Designing a minibinder against ErpA

A methionine on one of the target's helices stands out at this site, one turn from an arginine and close to strands bearing aromatic side chains. The target is the iron-sulfur cluster insertion protein ErpA from Alphaproteobacteria. All structures here are computer models, so every effect on binding is a prediction rather than a measurement.

Target sequence: MSLAENSTVENGSPAPSTGGRTFGLSESAAKRITRMLTMEEHGETKFMRVAVEGGGCSGFQYDFGFDDEVKEDDHTFVSHGVTVVVDDTSLDLLNGGELDYVEELLGAYFQVTNPNASSSCGCGTSFSI

Starting binder, 82 residues: EIEELAQKAIDFAIQNAGNNKIAFMDAALNFVERYFDDEVVEEAHDFLRDFFSTISTKGFFEEFKKAFIKFIKKAKEKKKKK

The predicted pose of the binder on its target:
């Protein structure tokens, strides 16, 4: 009998290739997302989506929110038991990055750490390559 | 004042996380969790759900902030009457 820890049943469940690209969640972000989803209406069917949009001070903007529909061009990642979804185009720009949850004296916020960014605008929500 | 702190907390979150629904929801919930009891936290969740069910356009930052400060004022007054 094979070891059970190596058994993952994904029969008939094709996933688009990431091509070695990754995006993750810190432990603190995963915990916060879990708490927020327990308060969301139908939160058990939702996940965090992280995307990059054109625009902003430096040419690109981060966006994130809860969504319940996985599309043909989406890539799904699981970190600390929590699902994050990134579309194929956004993954190119986010590759190797991570969504973190930062707690400071005045408040807390979600923050994207993006190794591909060469600069960020003073608002902290935009970047360039 | 608690209202001033609430305004600063929302402004802080928007500056760091951007002008989006999750940033507003998280900032408001985090603030209430820090300064109020679990009953008010549940009321804050209801407030957030109701607000975002009726407002769907980007650029609602000032409307949200006004509504949240009003919520905080009411929560503060309930606490005083105990």
């Amino acid at each position: 009998m094979s070891l059970a820890e190596n058994s993952t049943v994904e029969n008939g469940s094709p996933a688009p290739s990431t091509g070695g690209r990754t995006f993750g969640l810190s432990e603190s972000a995963a915990k916060r997302i879990t708490r927020m989803l327990t308060m969301e209406e139908h939160g058990e069917t939702k996940f965090m989506r992280v995307a990059v949009e054109g625009g902003g001070c430096s040419g690109f903007q981060y966006d994130f929110g809860f969504d319940d529909e996985v599309k043909e061009d989406d890539h799904t990642f699981v970190s600390h038991g929590v699902t994050v979804v990134v579309d194929d185009t956004s993954l190119d720009l986010l590759n190797g990055g991570e969504l973190d949850y930062v707690e400071e004296l005045l408040g807390a916020y979600f923050q994207v750490t993006n190794p591909n960014a060469s600069s960020s605008c003073g608002c902290g929500t935009s970047f360039s390559i | 004042e608690i209202e001033e702190l609430a305004q600063k907390a929302i402004d802080f979150a928007i500056q760091n996380a951007g002008n989006n629904k999750i940033a507003f929801m998280d900032a408001a919930l985090n603030f209430v969790e820090r300064y109020f009891d679990d009953e008010v936290v549940e009321e804050a969740h209801d407030f957030l759900r109701d607000f975002f069910s009726t407002i769907s356009t980007k650029g609602f930052f000032e409307e949200f902030k006004k509504a949240f400060i009003k919520f905080i004022k009411k929560a503060k007054e309930k606490k005083k009457k105990k």

At the outset, the binder's first helix lays F12 against target E104, L106, G107 and Y109. Its second helix sets I22 near target F64 and F66, and offers D26 and E33 to target R32. Its third helix reaches target M39 through H45. Each step alters the running best, initially this design, and all substitutions are in the binder.

Step 1. The predicted interaction between the target and the G18Y variant suffers. This loop glycine only grazes target T125, and tyrosine adds just a brush with Q61, while binder F12 and I22 lose some packing. The ring may cost the loop useful flexibility for little return.

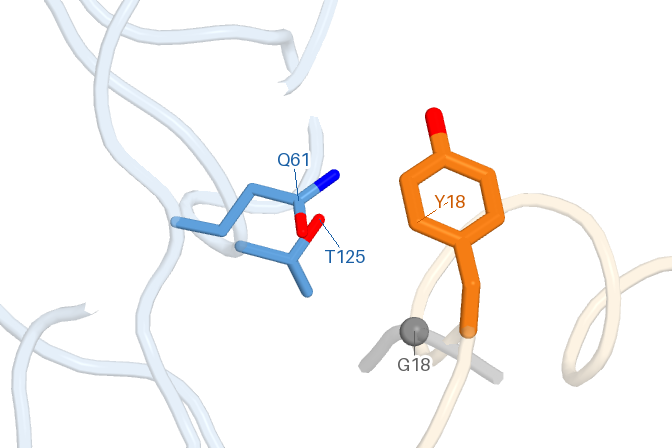
G18Y near target Q61 and T125, with the old side chain gray, the new one orange and target residues blue, as in all close-ups. Throughout, dashed lines are the polar contacts of just the one model drawn; the discussion ignores those that don't recur across predictions.

Step 2. Probably, R34F leaves the binder holding the target less tightly in the model. The arginine, on the second helix, hydrogen-bonds to the backbone of target E104 and L105 and rests against G107. Phenylalanine cannot donate such bonds and finds no lasting contact, which likely explains the decline.

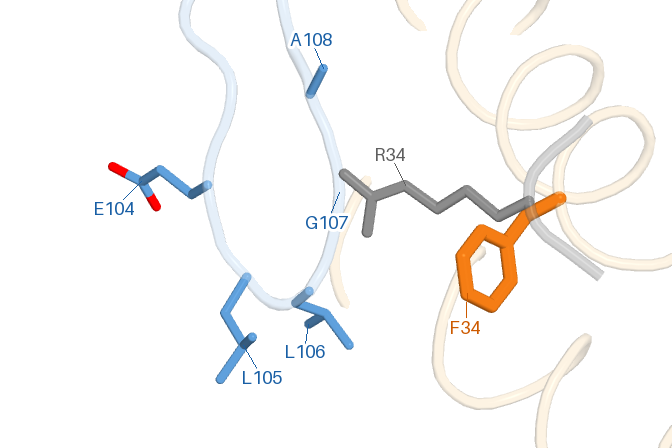
R34F beside target residues E104 to A108.

Step 3. Computed binding strength for the I14L variant seems level with the running best. Neither side chain at this first-helix position keeps contact with the target, so a neutral result is unsurprising. The starting design stays.

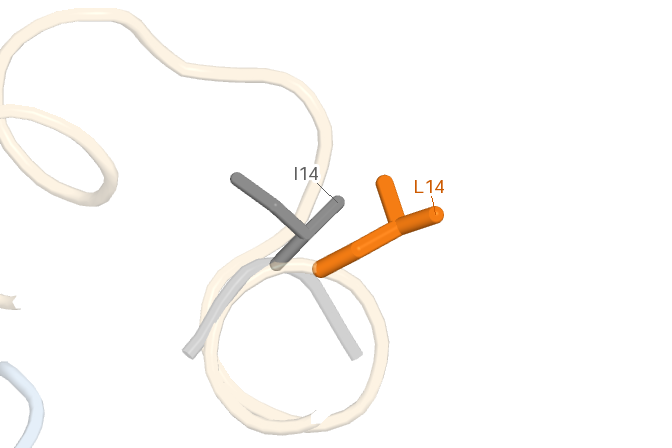
I14L, with no target residue close enough to draw.

Step 4. Consider A9L/F12R, which tends to worsen predicted binding. Leucine at position 9, like alanine, scarcely reaches the target. Arginine at 12 gives up the ring's packing on target E104, L106, G107 and Y109, and merely skims L106. A charged group plausibly suits this largely nonpolar patch poorly, though neither substitution is tested alone.

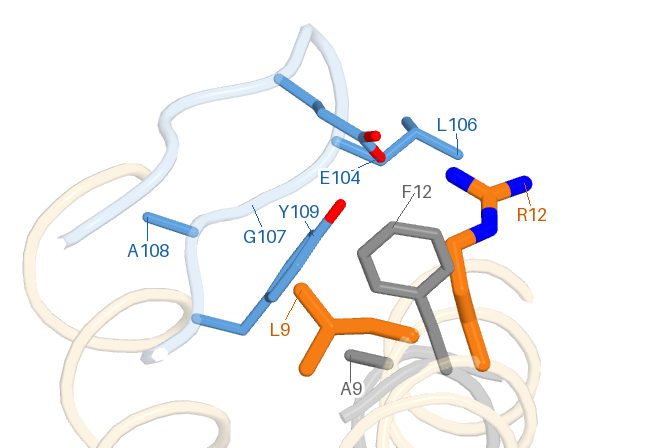
A9L/F12R facing target E104, L106, G107, A108 and Y109.

Step 5. It seems that I22L/H45E, when placed in the running best, is favorable to modelled binding. Leucine keeps isoleucine's contacts with target F64, G65 and F66, and trades F110 for M36 and M48. Glutamate replaces histidine's packing and backbone hydrogen bond at target M39 with a salt bridge to R35. Better nonpolar fit, charge pairing or both could be responsible, and the pair is carried forward.

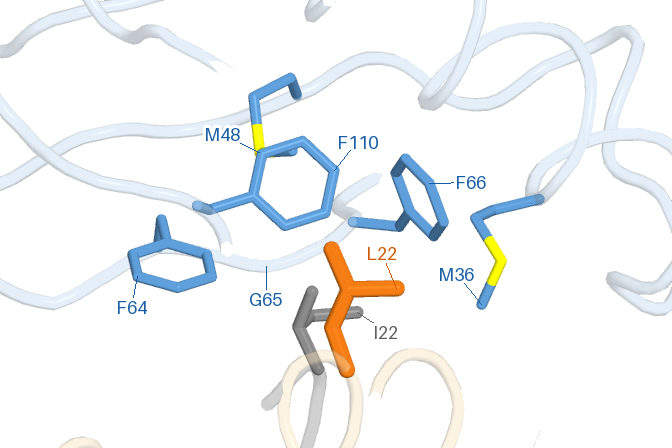
I22L among target M36, M48, F64, G65, F66 and F110.

Step 6. The predicted interaction between the target and the D26Y/R34Y variant suffers badly. Binder D26 had formed a salt bridge with target R32 and a hydrogen bond with Y101, while binder R34 bonded to the backbone of target E104 and L105. The variant cannot be placed reliably on the target, so its contacts are unknown. Swapping both charged residues for bulky rings may be more than the site accommodates.

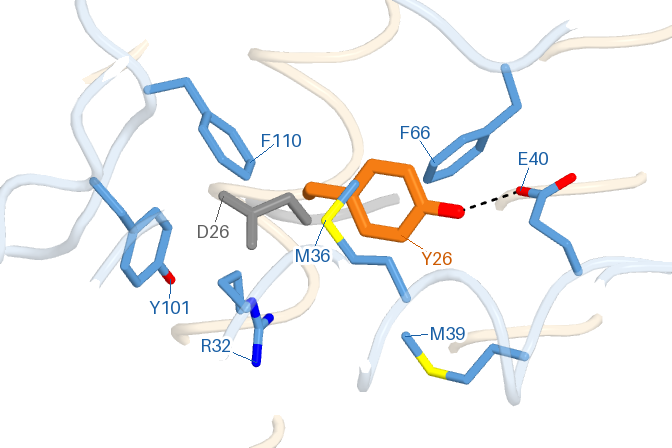
D26Y with target R32, M36, M39, E40, F66, Y101 and F110.

Step 7. Probably, R34N/E45Q/R49W leaves the binder with a looser predicted grip. Asparagine at 34 appears too short for arginine's backbone bonds and makes no stable contact. Glutamine at 45 lies against target M39 but loses the salt bridge to R35. Tryptophan at 49 meets target E40, where arginine had only grazed M39. The lost polar links are likely causes, but their shares cannot be separated.

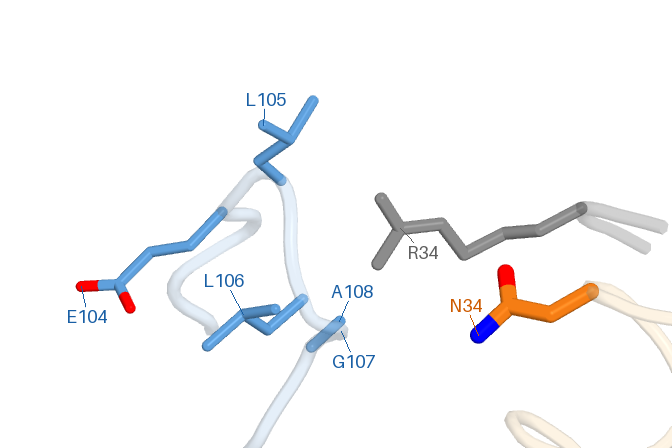
R34N opposite target residues E104 to A108.

Step 8. Modelled binding strength for the R49A variant seems level with the running best. Both side chains at this third-helix position just brush target M39, suggesting that arginine contributes little at this stage. R49 is retained.

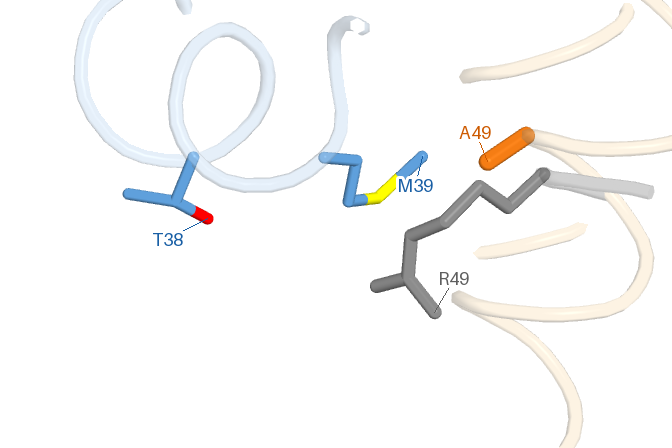
R49A near target T38 and M39.

Step 9. Consider N16K, which tends to improve predicted binding. In the running best, this first-helix asparagine lies against target C123 and makes a backbone hydrogen bond with T125. Lysine instead packs on target Y109, and nearby binder F12 regains contacts with L106 and G107 that it lost in step 5. Lysine's long hydrocarbon stem may suit the aromatic ring. K16 joins the running best.

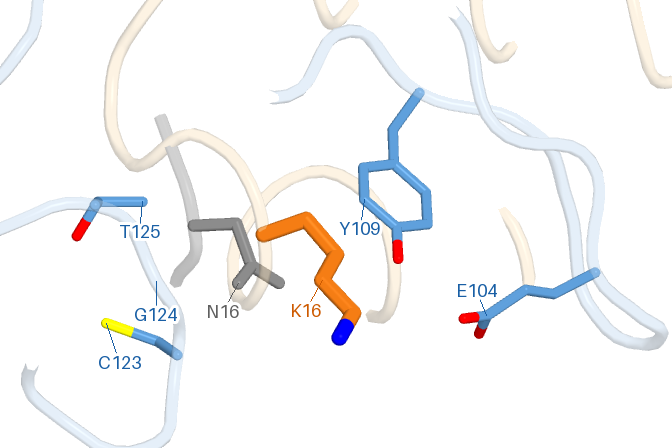
N16K with target E104, Y109, C123, G124 and T125.

Step 10. It seems that D26S/N30W/L48I, placed in the running best, is favorable to computed binding. Serine at 26 gives up the salt bridge to target R32 and the contacts with Y101 and F110, but still hydrogen-bonds to R32 and touches M36. Tryptophan at 30 covers target L106, G107 and A108, where asparagine had made only glancing contact. Isoleucine at 48 rests on target M39, as leucine did. Binder R34 loses its backbone bonds, so those are evidently dispensable in this setting. The ring's added surface may compensate, but the gain belongs to the trio, and all three are kept.

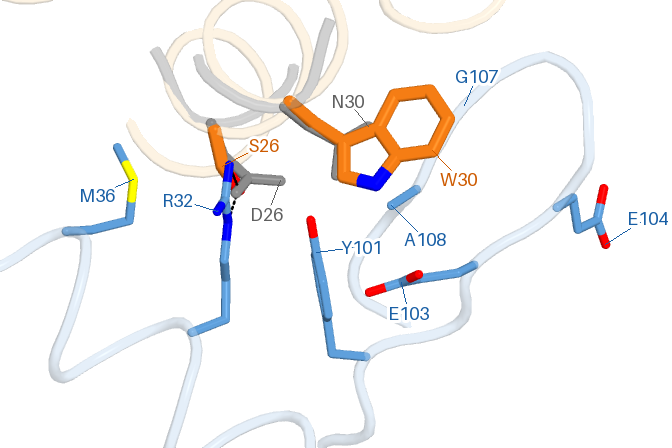
D26S/N30W with target R32, M36, Y101, E103, E104, G107 and A108.

Step 11. The modelled interaction between the target and the L22Q/E45I/R49I variant suffers. Of leucine's partners, target M36, M48, G65 and F66, glutamine retains only F66. Both isoleucines touch target M39, but position 45 loses its salt bridge to R35, and 49 loses a hydrogen bond that arginine now makes to the M39 backbone. A polar group in the nonpolar patch and the missing polar links could each hurt.

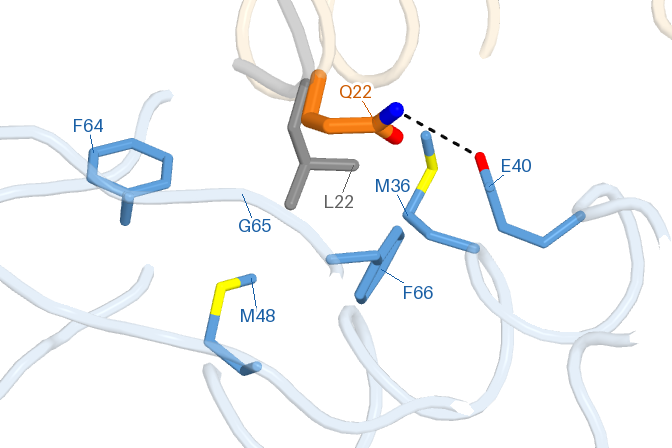
L22Q among target M36, E40, M48, F64, G65 and F66.

Step 12. Probably, A27P leaves the binder less tightly attached in the prediction. Proline presses on target A108, which alanine hardly reaches, while binder L22 loses target G65. Since proline lacks the amide hydrogen a helix relies on, distortion of the second helix may outweigh the added contact.

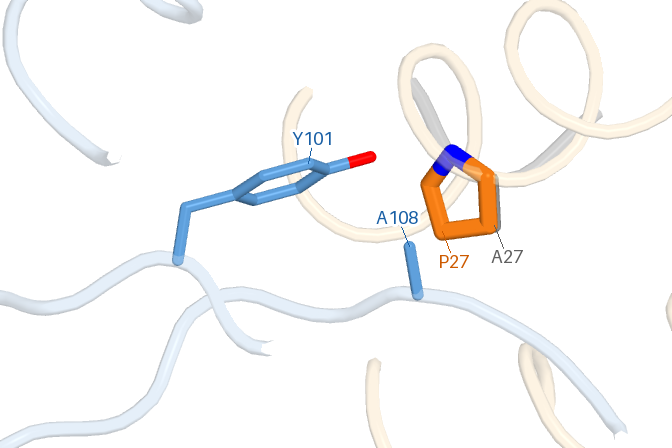
A27P near target Y101 and A108.

Step 13. Predicted binding strength for the F12L/A23V/K78R variant seems level with the running best. Leucine at 12 keeps target G107 and Y109 but loses L106. Valine at 23 meets target F64 as alanine does, and position 78 remains out of contact. Elsewhere, binder N20 releases target D63 and F64, while binder A17 picks up F64 and F110. These shifts may cancel, and the set is not adopted.

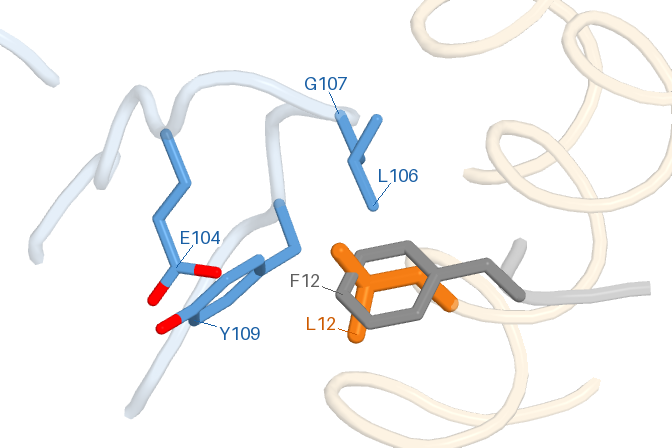
F12L beside target E104, L106, G107 and Y109.

Step 14. Consider V41G, which tends to worsen computed binding. Valine only skims target R35, and glycine has no persistent contact, so direct contacts explain little. Glycine may loosen the third helix, which would fit binder R49 losing its bond to the target M39 backbone.

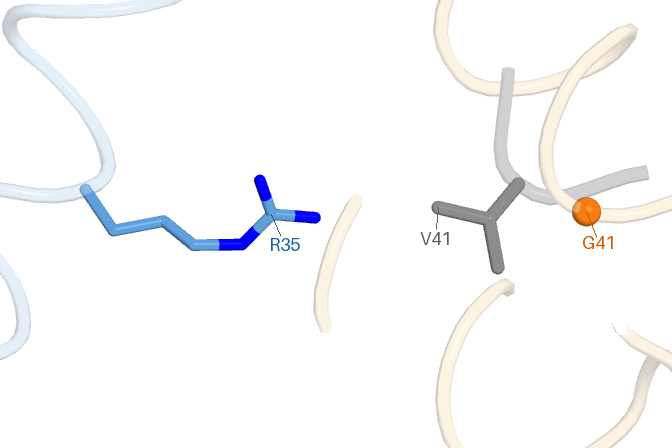
V41G near target R35.

Step 15. It seems that I48E/R49P, placed in the running best, is strongly unfavorable to predicted binding. Both original residues pack on target M39, with arginine also bonding to its backbone, and neither replacement keeps contact. A charge at a nonpolar position and a proline within the third helix could each disrupt this part of the interface.

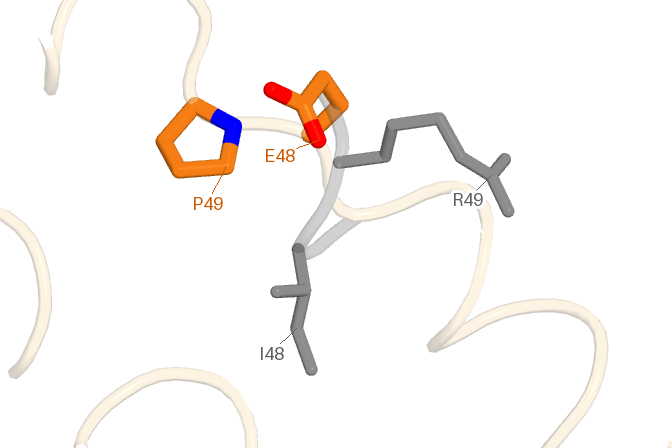
I48E/R49P, with the old binder laid onto the new pose and no target residue close enough to draw.

Step 16. The computed interaction between the target and the A27Y variant suffers. Where alanine only brushes target A108, tyrosine packs on G107 and A108 and hydrogen-bonds to the L106 backbone. Binder F12, however, loses target L106. The contacts do not clearly explain the decline, though together with step 12 it hints that position 27 tolerates little change.

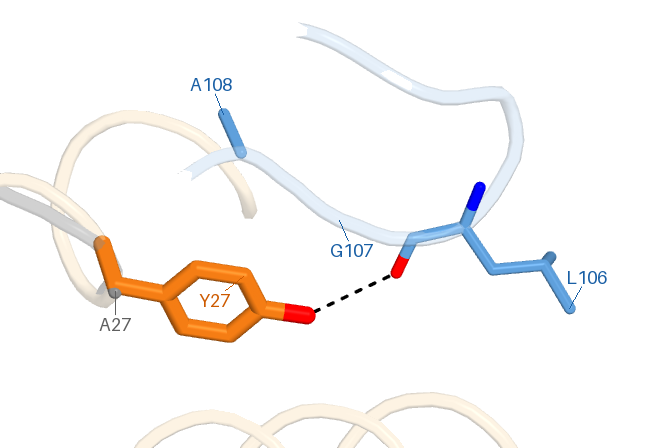
A27Y against target L106, G107 and A108.

The best design overall comes from step 10 and carries N16K/I22L/D26S/N30W/H45E/L48I. It is predicted to bind far better than the start, with a confidently modelled interface.

Final sequence: EIEELAQKAIDFAIQKAGNNKLAFMSAALWFVERYFDDEVVEEAEDFIRDFFSTISTKGFFEEFKKAFIKFIKKAKEKKKKK

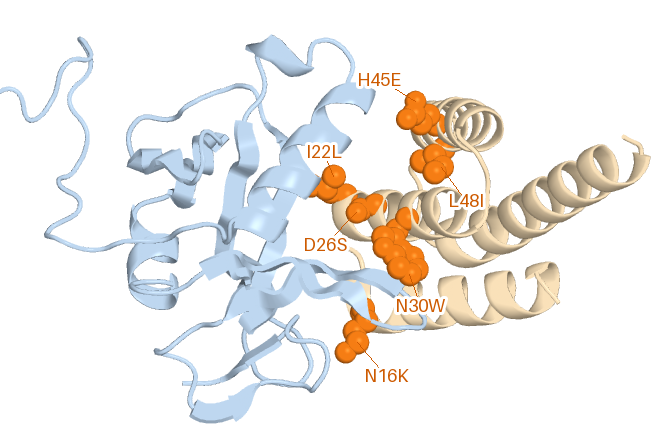
The final complex, with the target pale blue, the binder pale orange and side chains that differ from the start as orange spheres.

The predictions favor nonpolar coverage of three target patches. Around target L106 to Y109, the binder supplies a hydrophobic residue at 12, tryptophan at 30 and lysine's stem at 16. Target M36, M48, G65 and F66 take leucine at binder position 22, while binder N20 and A23 meet F64. Target M39 takes isoleucine at binder position 48, flanked by E45 and R49.

Target R32 and R35 are best matched, in these models, by polar partners: binder S26 hydrogen-bonds to R32, E33 pairs with both arginines, and E45 pairs with R35. Of these preferences, those at 16 and at 34 rest on single substitutions, with arginine at 34 favored over phenylalanine before W30 arrives; the other adopted residues come in groups.

The predictions disfavor tyrosine at binder positions 18 and 27, proline at 27 and glycine at 41. With less certainty about individual causes, they also argue against charged or polar residues at 12, 22 and 48, paired tyrosines at 26 and 34, proline at 49, and removing the negative charge at 45.